The target was a protein of the mitochondrial transcription termination factor family (putative isoform 1) from Hibiscus syriacus, possibly just one domain of it.

Target sequence: MVKEIEVFEKFGLSEEELLETFRRNPLFIRYSDEKLMITMDFLVNKMGFSSRVITKRTQLVQMSMEKKIVPRGLFALDLLSKGVINRINLQALLECSDRVFIDNFINHCRRAEASQLLKLYHEKLLKVQHL

The starting point was a 71-residue minibinder: MSKSFIIRLLAELALALKRIKSEEDRKELVEGMKEIAKHYGISPEEMFEELKNRGYNIDDFKELAKEFENQ

The predicted pose of the binder on its target:
Amino acid sequence: MVKEIEVFEKFGLSEEELLETFRRNPLFIRYSDEKLMITMDFLVNKMGFSSRVITKRTQLVQMSMEKKIVPRGLFALDLLSKGVINRINLQALLECSDRVFIDNFINHCRRAEASQLLKLYHEKLLKVQHL
Amino acid sequence: MSKSFIIRLLAELALALKRIKSEEDRKELVEGMKEIAKHYGISPEEMFEELKNRGYNIDDFKELAKEFENQ
């Protein structure tokens, strides 16, 4: 659908930023506007990331919402609310394997805390998958 | 988004088509370009005029022109 141009416009991208986005990834014009809207809404409005940072890395919006974006995002928001972290780095959150993610966010804690955090992450995964 | 922007976008996609090796990906890109052109009311001639104005040889886009005729 061609409506993805309208989605990007809604999130404040300029015409030049859009041209550069499609210049970098031309086949993105075939991506679902519905999935783009849902993903942008979660990353920008729920998580607080910059729409411009996301559009420079369009592979982020193509990642699985159910298996990666939502469970990792909800986990990180929970850590932020509990004061375990004070900011969320987009690259560290999404641009790594599950193994690296677990190492970066879970295994750096003390053993007891790491076990609790791993359980929390798996709970977020299960909630998304039951939908 | 302006009609002028859409014409510029289609021109950029036409240029990108030359860099794509996969025939399946090329077909997918052409289909997206046709959908965009239809949705915004852009004729193939408007896209090719933009390419010409940028100094490109229209003869390099004969295959793309045939694709727009095969609706």

The site was mostly helical. Target residues V2, I5, L18, L19, F22, P26, L27 and I29 offered a hydrophobic surface, accompanied by acidic E9, E15 and E16 and basic R23 and R30. The binder met it with its N-terminus and first two helices.

Every structure and every verdict on binding here came from computation, with interface scores standing in for experiments. Each variant added mutations to the best binder so far, called the working design, and was judged against it.

## Variant 1: E35->V/Y40->H

We began in the binder's second helix, where E35 formed a salt bridge with target R30 and Y40 rested against target V2. Replacing both was predicted to be harmless. V35 took up contact with target V2, while H40 found no steady partner. The salt bridge appeared dispensable, but without a gain, the starting binder remained the working design.

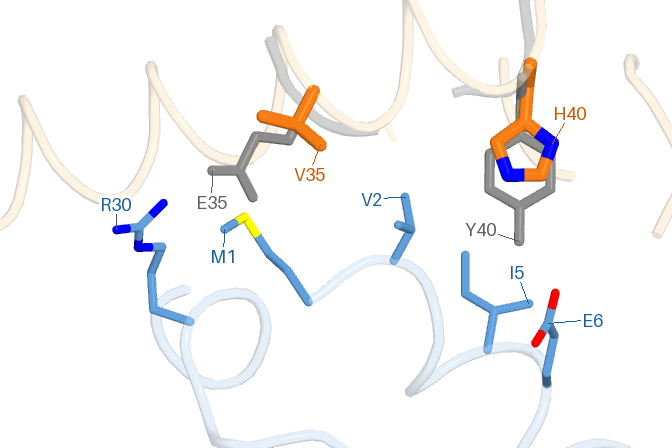
E35->V/Y40->H near target V2, I5 and R30, with old side chains in gray, new ones in orange and target residues in blue. In every panel, a dashed line is a polar contact in that particular model; only those that persist from model to model count as bonds in the text.

## Variant 2: D25->E/G32->A

In the same helix, D25 lay against target L27, and G32 only grazed target I29 and R30. The score was essentially unmoved. The longer E25 reached target R30 for a salt bridge, and the new methyl of A32 met target M1 and I29. Binder E35 lost its own bridge to that arginine, so one acid may simply have replaced another.

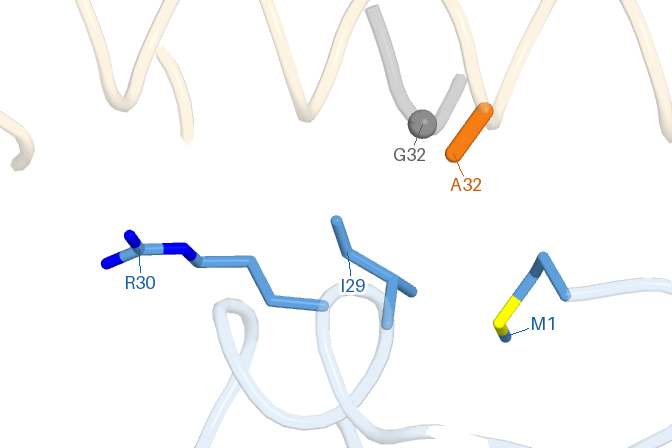
G32->A beside target M1, I29 and R30.

## Variant 3: M1->P/E12->D

The binder's M1 touched target I5, E9, E15 and L18, with a backbone hydrogen bond to E9. In its first helix, E12 paired with target R23.

This variant was superior by the score and became the working design. P1 kept only target I5 and E9, while D12 retained the salt bridge and also nestled against the arginine. A stiffer terminus or a closer fit from the shorter acid might have helped, but neither mutation was tested alone.

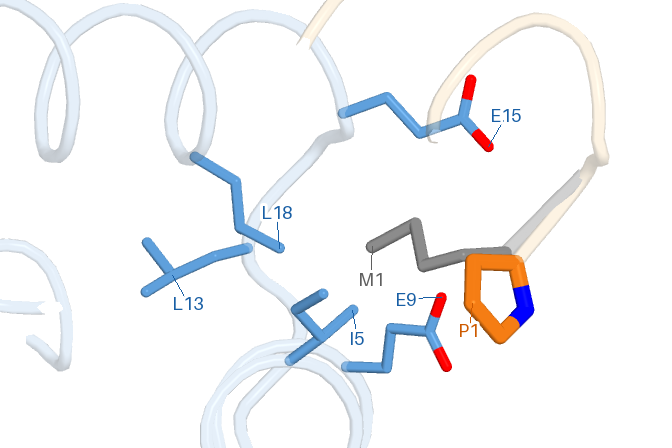
M1->P with target I5, E9, E15 and L18.

## Variant 4: D12->M/E35->I

Two binder acids became hydrophobic: D12, which paired with target R23, and E35, which paired with target R30. The combination was predicted to be very harmful and was dropped. The binder adopted a different pose, with M12 on target M1 and I35 on target P26 and L27. Since valine had been tolerated at position 35, losing the acid at 12 was the likelier cause.

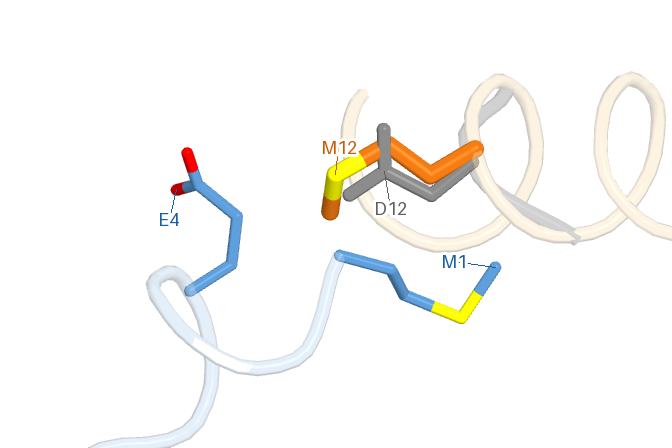
D12->M near target M1 and E4, with the old binder laid onto the new pose.

## Variant 5: D25->E/E35->Q

Here binder D25, which touched target L27, was lengthened, and E35, the partner of target R30, became a neutral amide. The variant scored about level with the working design. E25 stayed on the leucine, and Q35 merely brushed target M1 and V2, again suggesting that the bridge from position 35 mattered little.

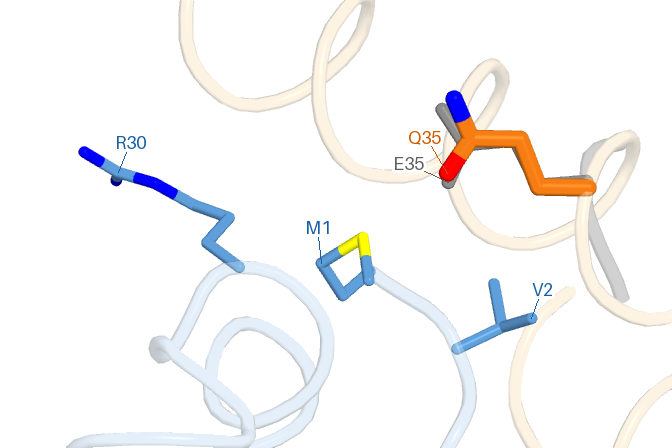
E35->Q with target M1, V2 and R30.

## Variant 6: S2->D/E35->Q

The same glutamine replaced the binder's bridge to target R30, this time alongside a mutation of S2, which now only skimmed target E15. Together they were predicted to be harmless, though no improvement. D2 put a negative charge near that glutamate, and Q35 leaned on target M1. A terminal loop may have been exposed enough for water to soften the repulsion.

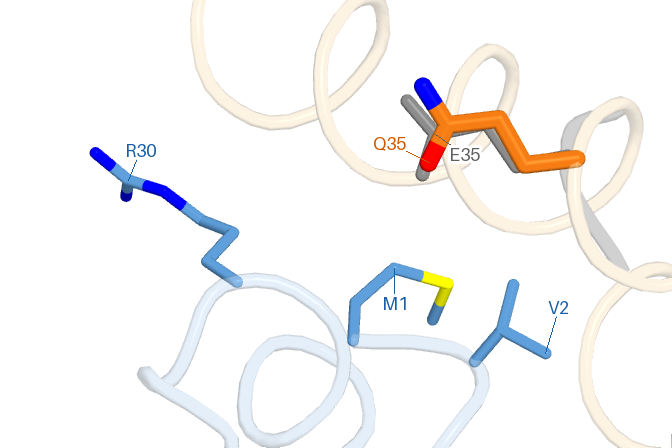
E35->Q beside target M1, V2 and R30.

## Variant 7: L9->F/E28->R

L9, in the binder's first helix, sat on target L19 and F22, while E28, in the second, formed a salt bridge with target R30. The result was inferior by the score and was set aside.

F9 reached further, adding target M1, I5 and L18, but R28 brought its positive charge up against target R30. Repulsion was a plausible cause, although the bulk of the ring could also have contributed.

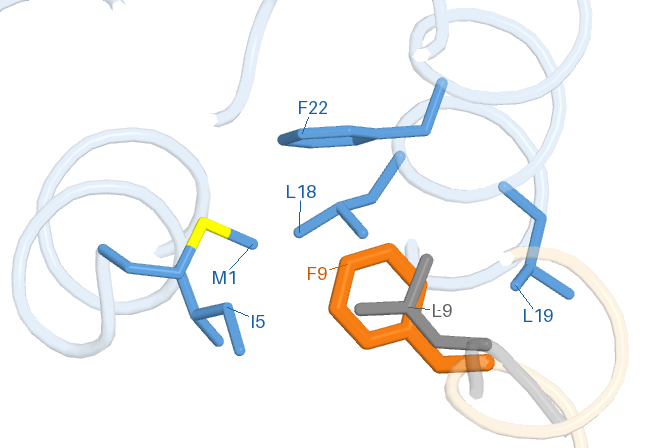
L9->F among target M1, I5, L18, L19 and F22.

## Variant 8: L13->I/M33->R

Binder L13, in the first helix, contacted target P26, and M33, in the second, hardly reached target I29. These mutations were predicted to be harmful. I13 traded the proline for target I29, R33 remained marginal, and binder R54 ended up near target R23, a like charge. Branching close to the backbone or the added charge might have disturbed the helices' packing, but the contacts did not settle it.

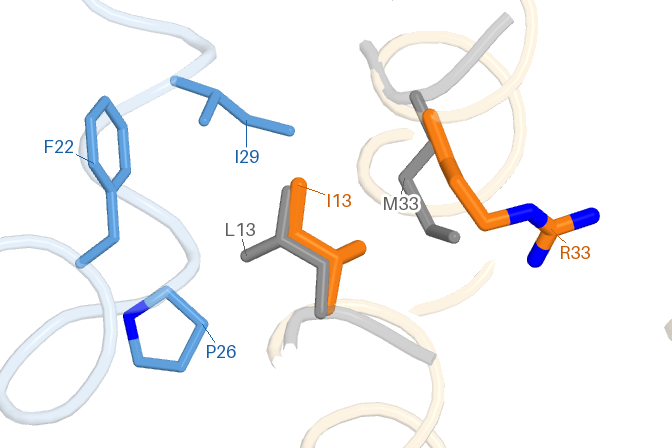
L13->I/M33->R with target F22, P26 and I29.

## Variant 9: A16->E/D25->E

Glutamate replaced both A16, which met target P26 from the binder's first helix, and D25, which met target L27. By the score, little changed. Both new residues kept those partners, presumably because glutamate's methylene groups can lie on a hydrophobic surface while its charge faces water.

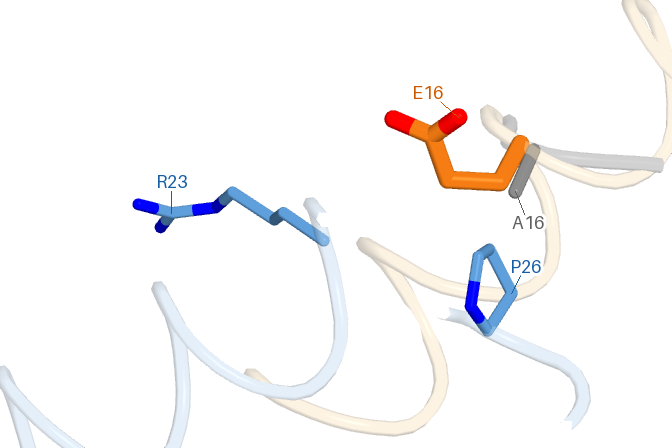
A16->E beside target R23 and P26.

## Variant 10: L9->M/D25->N

Binder L9 had covered target L19 and F22, and D25 had touched target L27. The pair of mutations was predicted to be harmless, leaving the working design in place. M9 held both contacts and added target I5, and N25 stayed on target L27. Position 9 seemed to accept a flexible hydrophobic chain, and position 25 to need no charge.

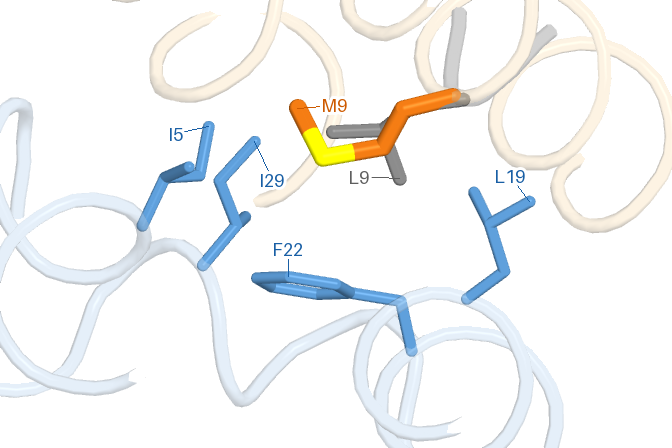
L9->M among target I5, L19, F22 and I29.

## Variant 11: R19->Q/E28->D

Late in the binder's first helix, R19 made glancing contact with target R23 and P26, while E28 paired with target R30. This variant was neither superior nor inferior by the score. Q19 had no lasting contact, whereas D28 kept the salt bridge and added packing and a backbone hydrogen bond to the same arginine. Either acid apparently served.

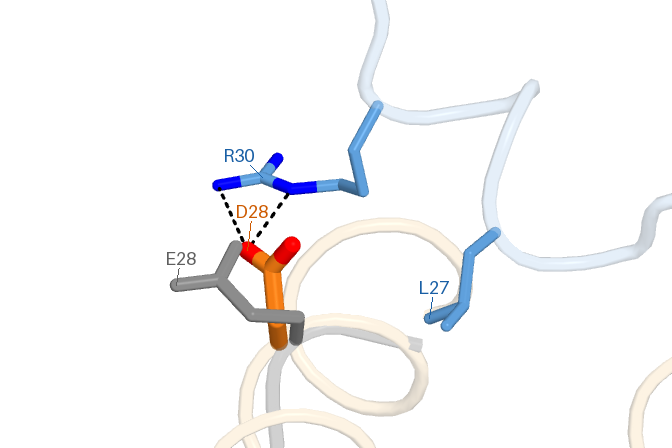
E28->D with target L27 and R30.

## Variant 12: I20->M/H39->Y

I20, in the loop between the binder's first two helices, had no steady hold on the target, and H39, in the second helix, just brushed target E6.

The mutations were predicted to be helpful, and both joined the working design. M20 settled onto target P26 and L27, while Y39 only grazed target K3 and E6. Methionine's longer, unbranched chain probably extended the hydrophobic interface, although its effect was never separated from the tyrosine's.

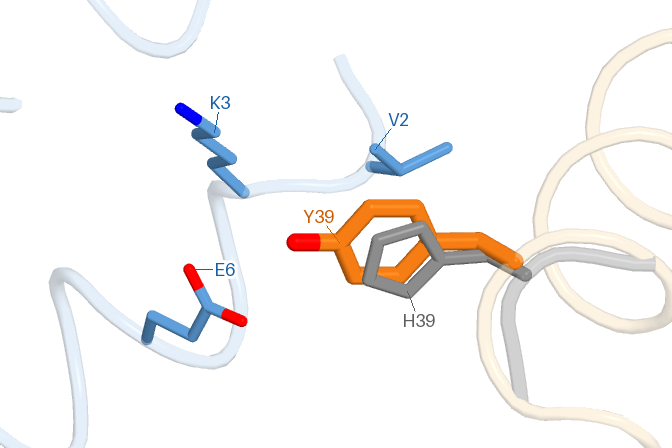
H39->Y near target V2, K3 and E6.

## Variant 13: E67->A/Q71->N

Neither E67, in the binder's fourth helix, nor its terminal Q71 had a steady target contact. Mutating them left the score about where it was. The replacements made no steady contact either, as expected for positions away from the interface.

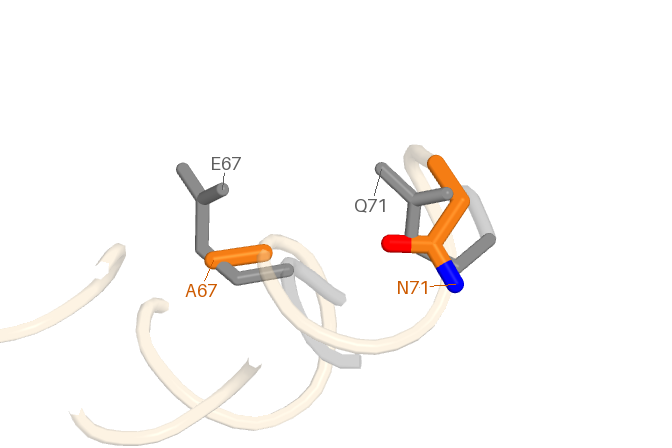
E67->A/Q71->N, with no target residue close enough to draw.

## Variant 14: L29->V/G32->W

In the binder's second helix, L29 covered target P26 and I29, and G32 lay just within reach of target I29 and R30. The variant was far inferior by the score and was discarded.

W32 pressed on target F22 and I29 and hydrogen-bonded to the backbone of target M1, but binder V29 and M20 both lost target P26. The large ring may have wedged the helix out of place just as the smaller valine gave up coverage.

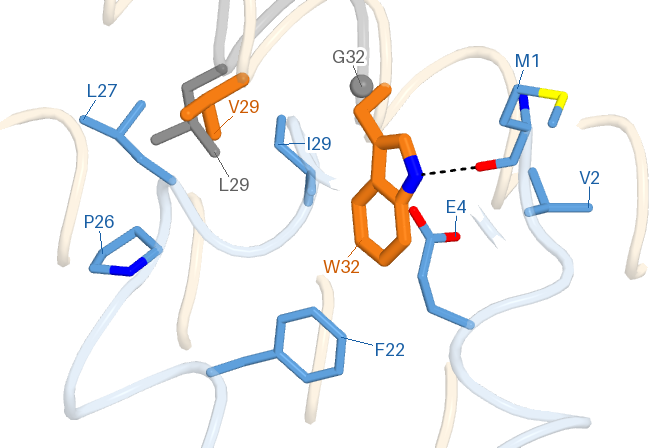
L29->V/G32->W with target M1, F22, P26, L27 and I29.

## Variant 15: F5->W/L29->A

From the binder's first helix, F5 spanned target I5, E15, L18 and L19, while L29 lay on target P26 and I29. Enlarging one and trimming the other was predicted to be harmful.

W5 kept the same partners, but A29 lost target I29, and binder S2 lost its hydrogen bonds to target E15. A gap at position 29 or crowding near the N-terminus could have been responsible.

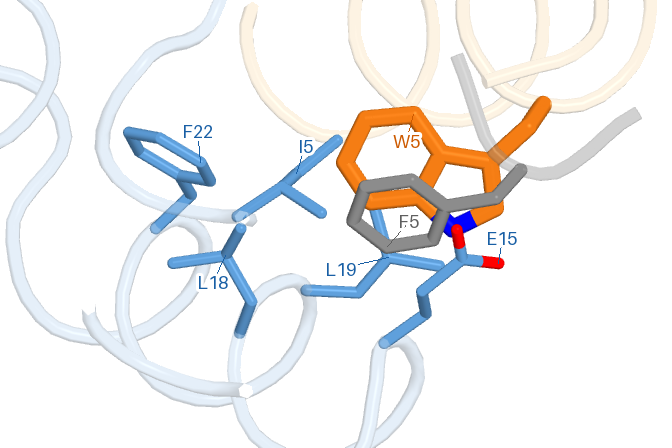
F5->W among target I5, E15, L18 and L19.

## Variant 16: F5->L/E31->M

Next, leucine replaced binder F5 over target I5, E15, L18 and L19, and methionine replaced E31, a second-helix residue that scarcely met target R30. The outcome was a near tie with the working design. L5 kept only target E15 and L19, but binder I6 moved onto target I5 and M31 lay along target R30, perhaps compensating for the missing ring.

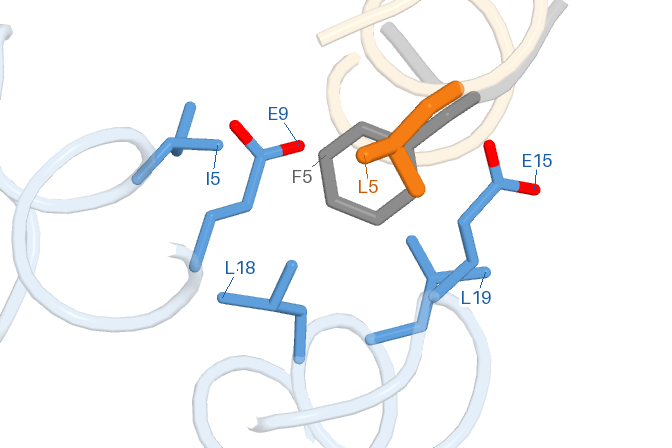
F5->L with target I5, E15, L18 and L19.

## Variant 17: F5->K/Y39->K

Lysines replaced binder F5, on that same largely hydrophobic patch, and Y39, at the fringe of target K3 and E6. They were predicted to be strongly harmful.

K5 formed a salt bridge with target E15 and still touched L19, but left target I5 and L18. Binder K39 met target V2, and S2 lost its hydrogen bonds to target E15. The new bridge probably could not repay the cost of placing a charge on a greasy surface, though the second lysine may have shared the blame.

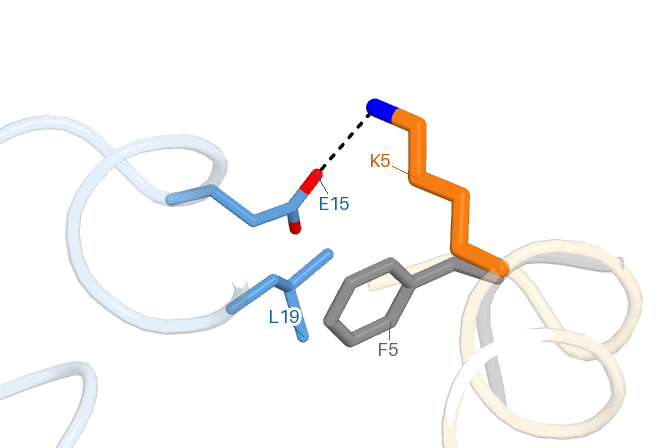
F5->K near target E15 and L19, with the old binder laid onto the new pose.

## Variant 18: E28->R/L29->T

Binder E28 held target R30 through a salt bridge and a backbone hydrogen bond, and its neighbor L29 covered target P26 and I29. By the score, this variant was inferior. R28 again faced a like charge in target R30, and the smaller, polar T29 lost target P26. Both changes echoed earlier setbacks, and either could have contributed.

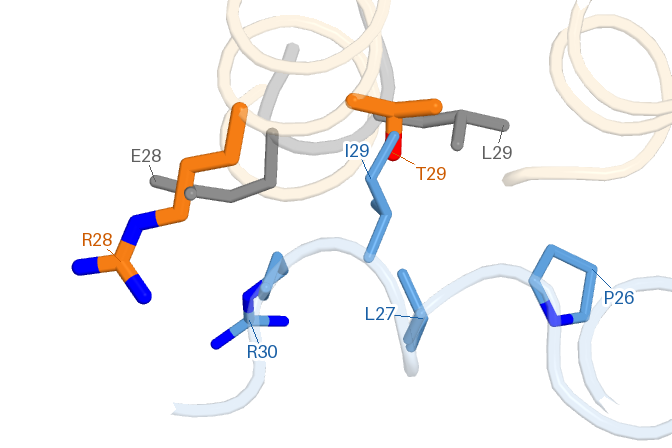
E28->R/L29->T with target P26, L27, I29 and R30.

## Variant 19: E28->W/I36->E

Binder E28, the partner of target R30, was mutated along with I36, which rested on target V2 and I29 further along the second helix. The pair was predicted to be harmless but was not adopted.

W28 lay against target L27 and R30 and preserved the backbone hydrogen bond. E36 kept target I29 and formed a salt bridge with target K3. Position 28 could thus do without an acid here, suggesting that any trouble with arginine came from its positive charge.

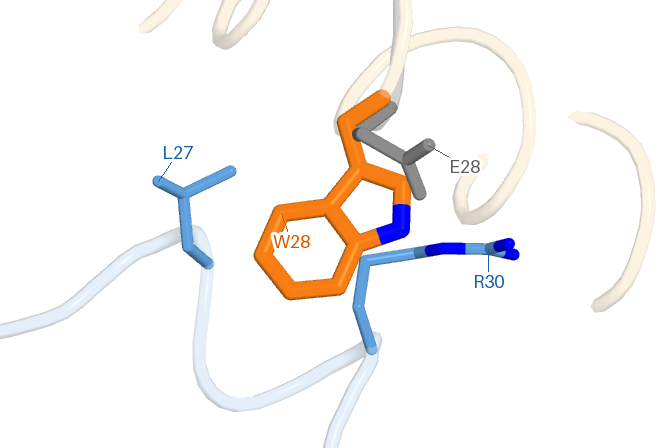
E28->W beside target L27 and R30.

## The final design

The best design was variant 12, carrying M1->P/E12->D/I20->M/H39->Y. It was superior to the start by the score, and its interface was predicted with confidence.

Final sequence: PSKSFIIRLLADLALALKRMKSEEDRKELVEGMKEIAKYYGISPEEMFEELKNRGYNIDDFKELAKEFENQ

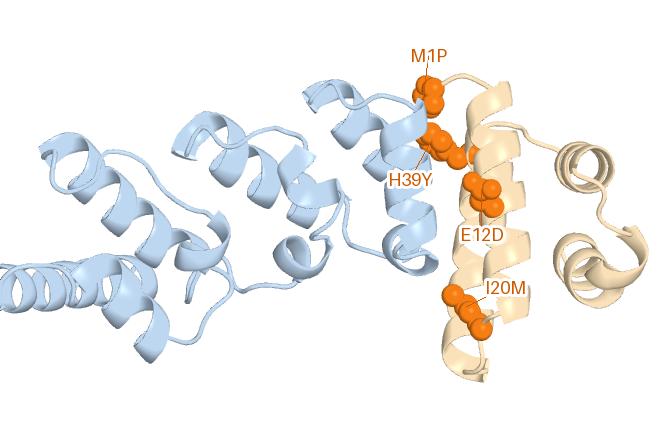
The final complex, with the target in pale blue, the binder in pale orange and side chains that differ from the start as orange spheres.

So what did this target want? The predictions favored well-fitted hydrophobic coverage: binder F5 and L9 around target L19, and binder L13, M20 and L29 over target P26, L27 and I29. Leucine at 5 and methionine at 9 were tolerated. Around that core, they favored aspartate at binder position 12 facing target R23, which arrived with proline at 1, and tyrosine at 39, which arrived with M20. Opposite target R30, binder position 28 accepted either acid or tryptophan, while positions 25 and 35 were forgiving.

Because mutations came in pairs, the warnings remained inferences. The predictions disfavored binders that lost the acid at 12, put lysine at 5 or arginine at 28, shrank L29, placed tryptophan at 32, or combined isoleucine at 13 with arginine at 33. They favored keeping the hydrophobic surface covered without crowding it, and keeping new positive charges away from the target's arginines.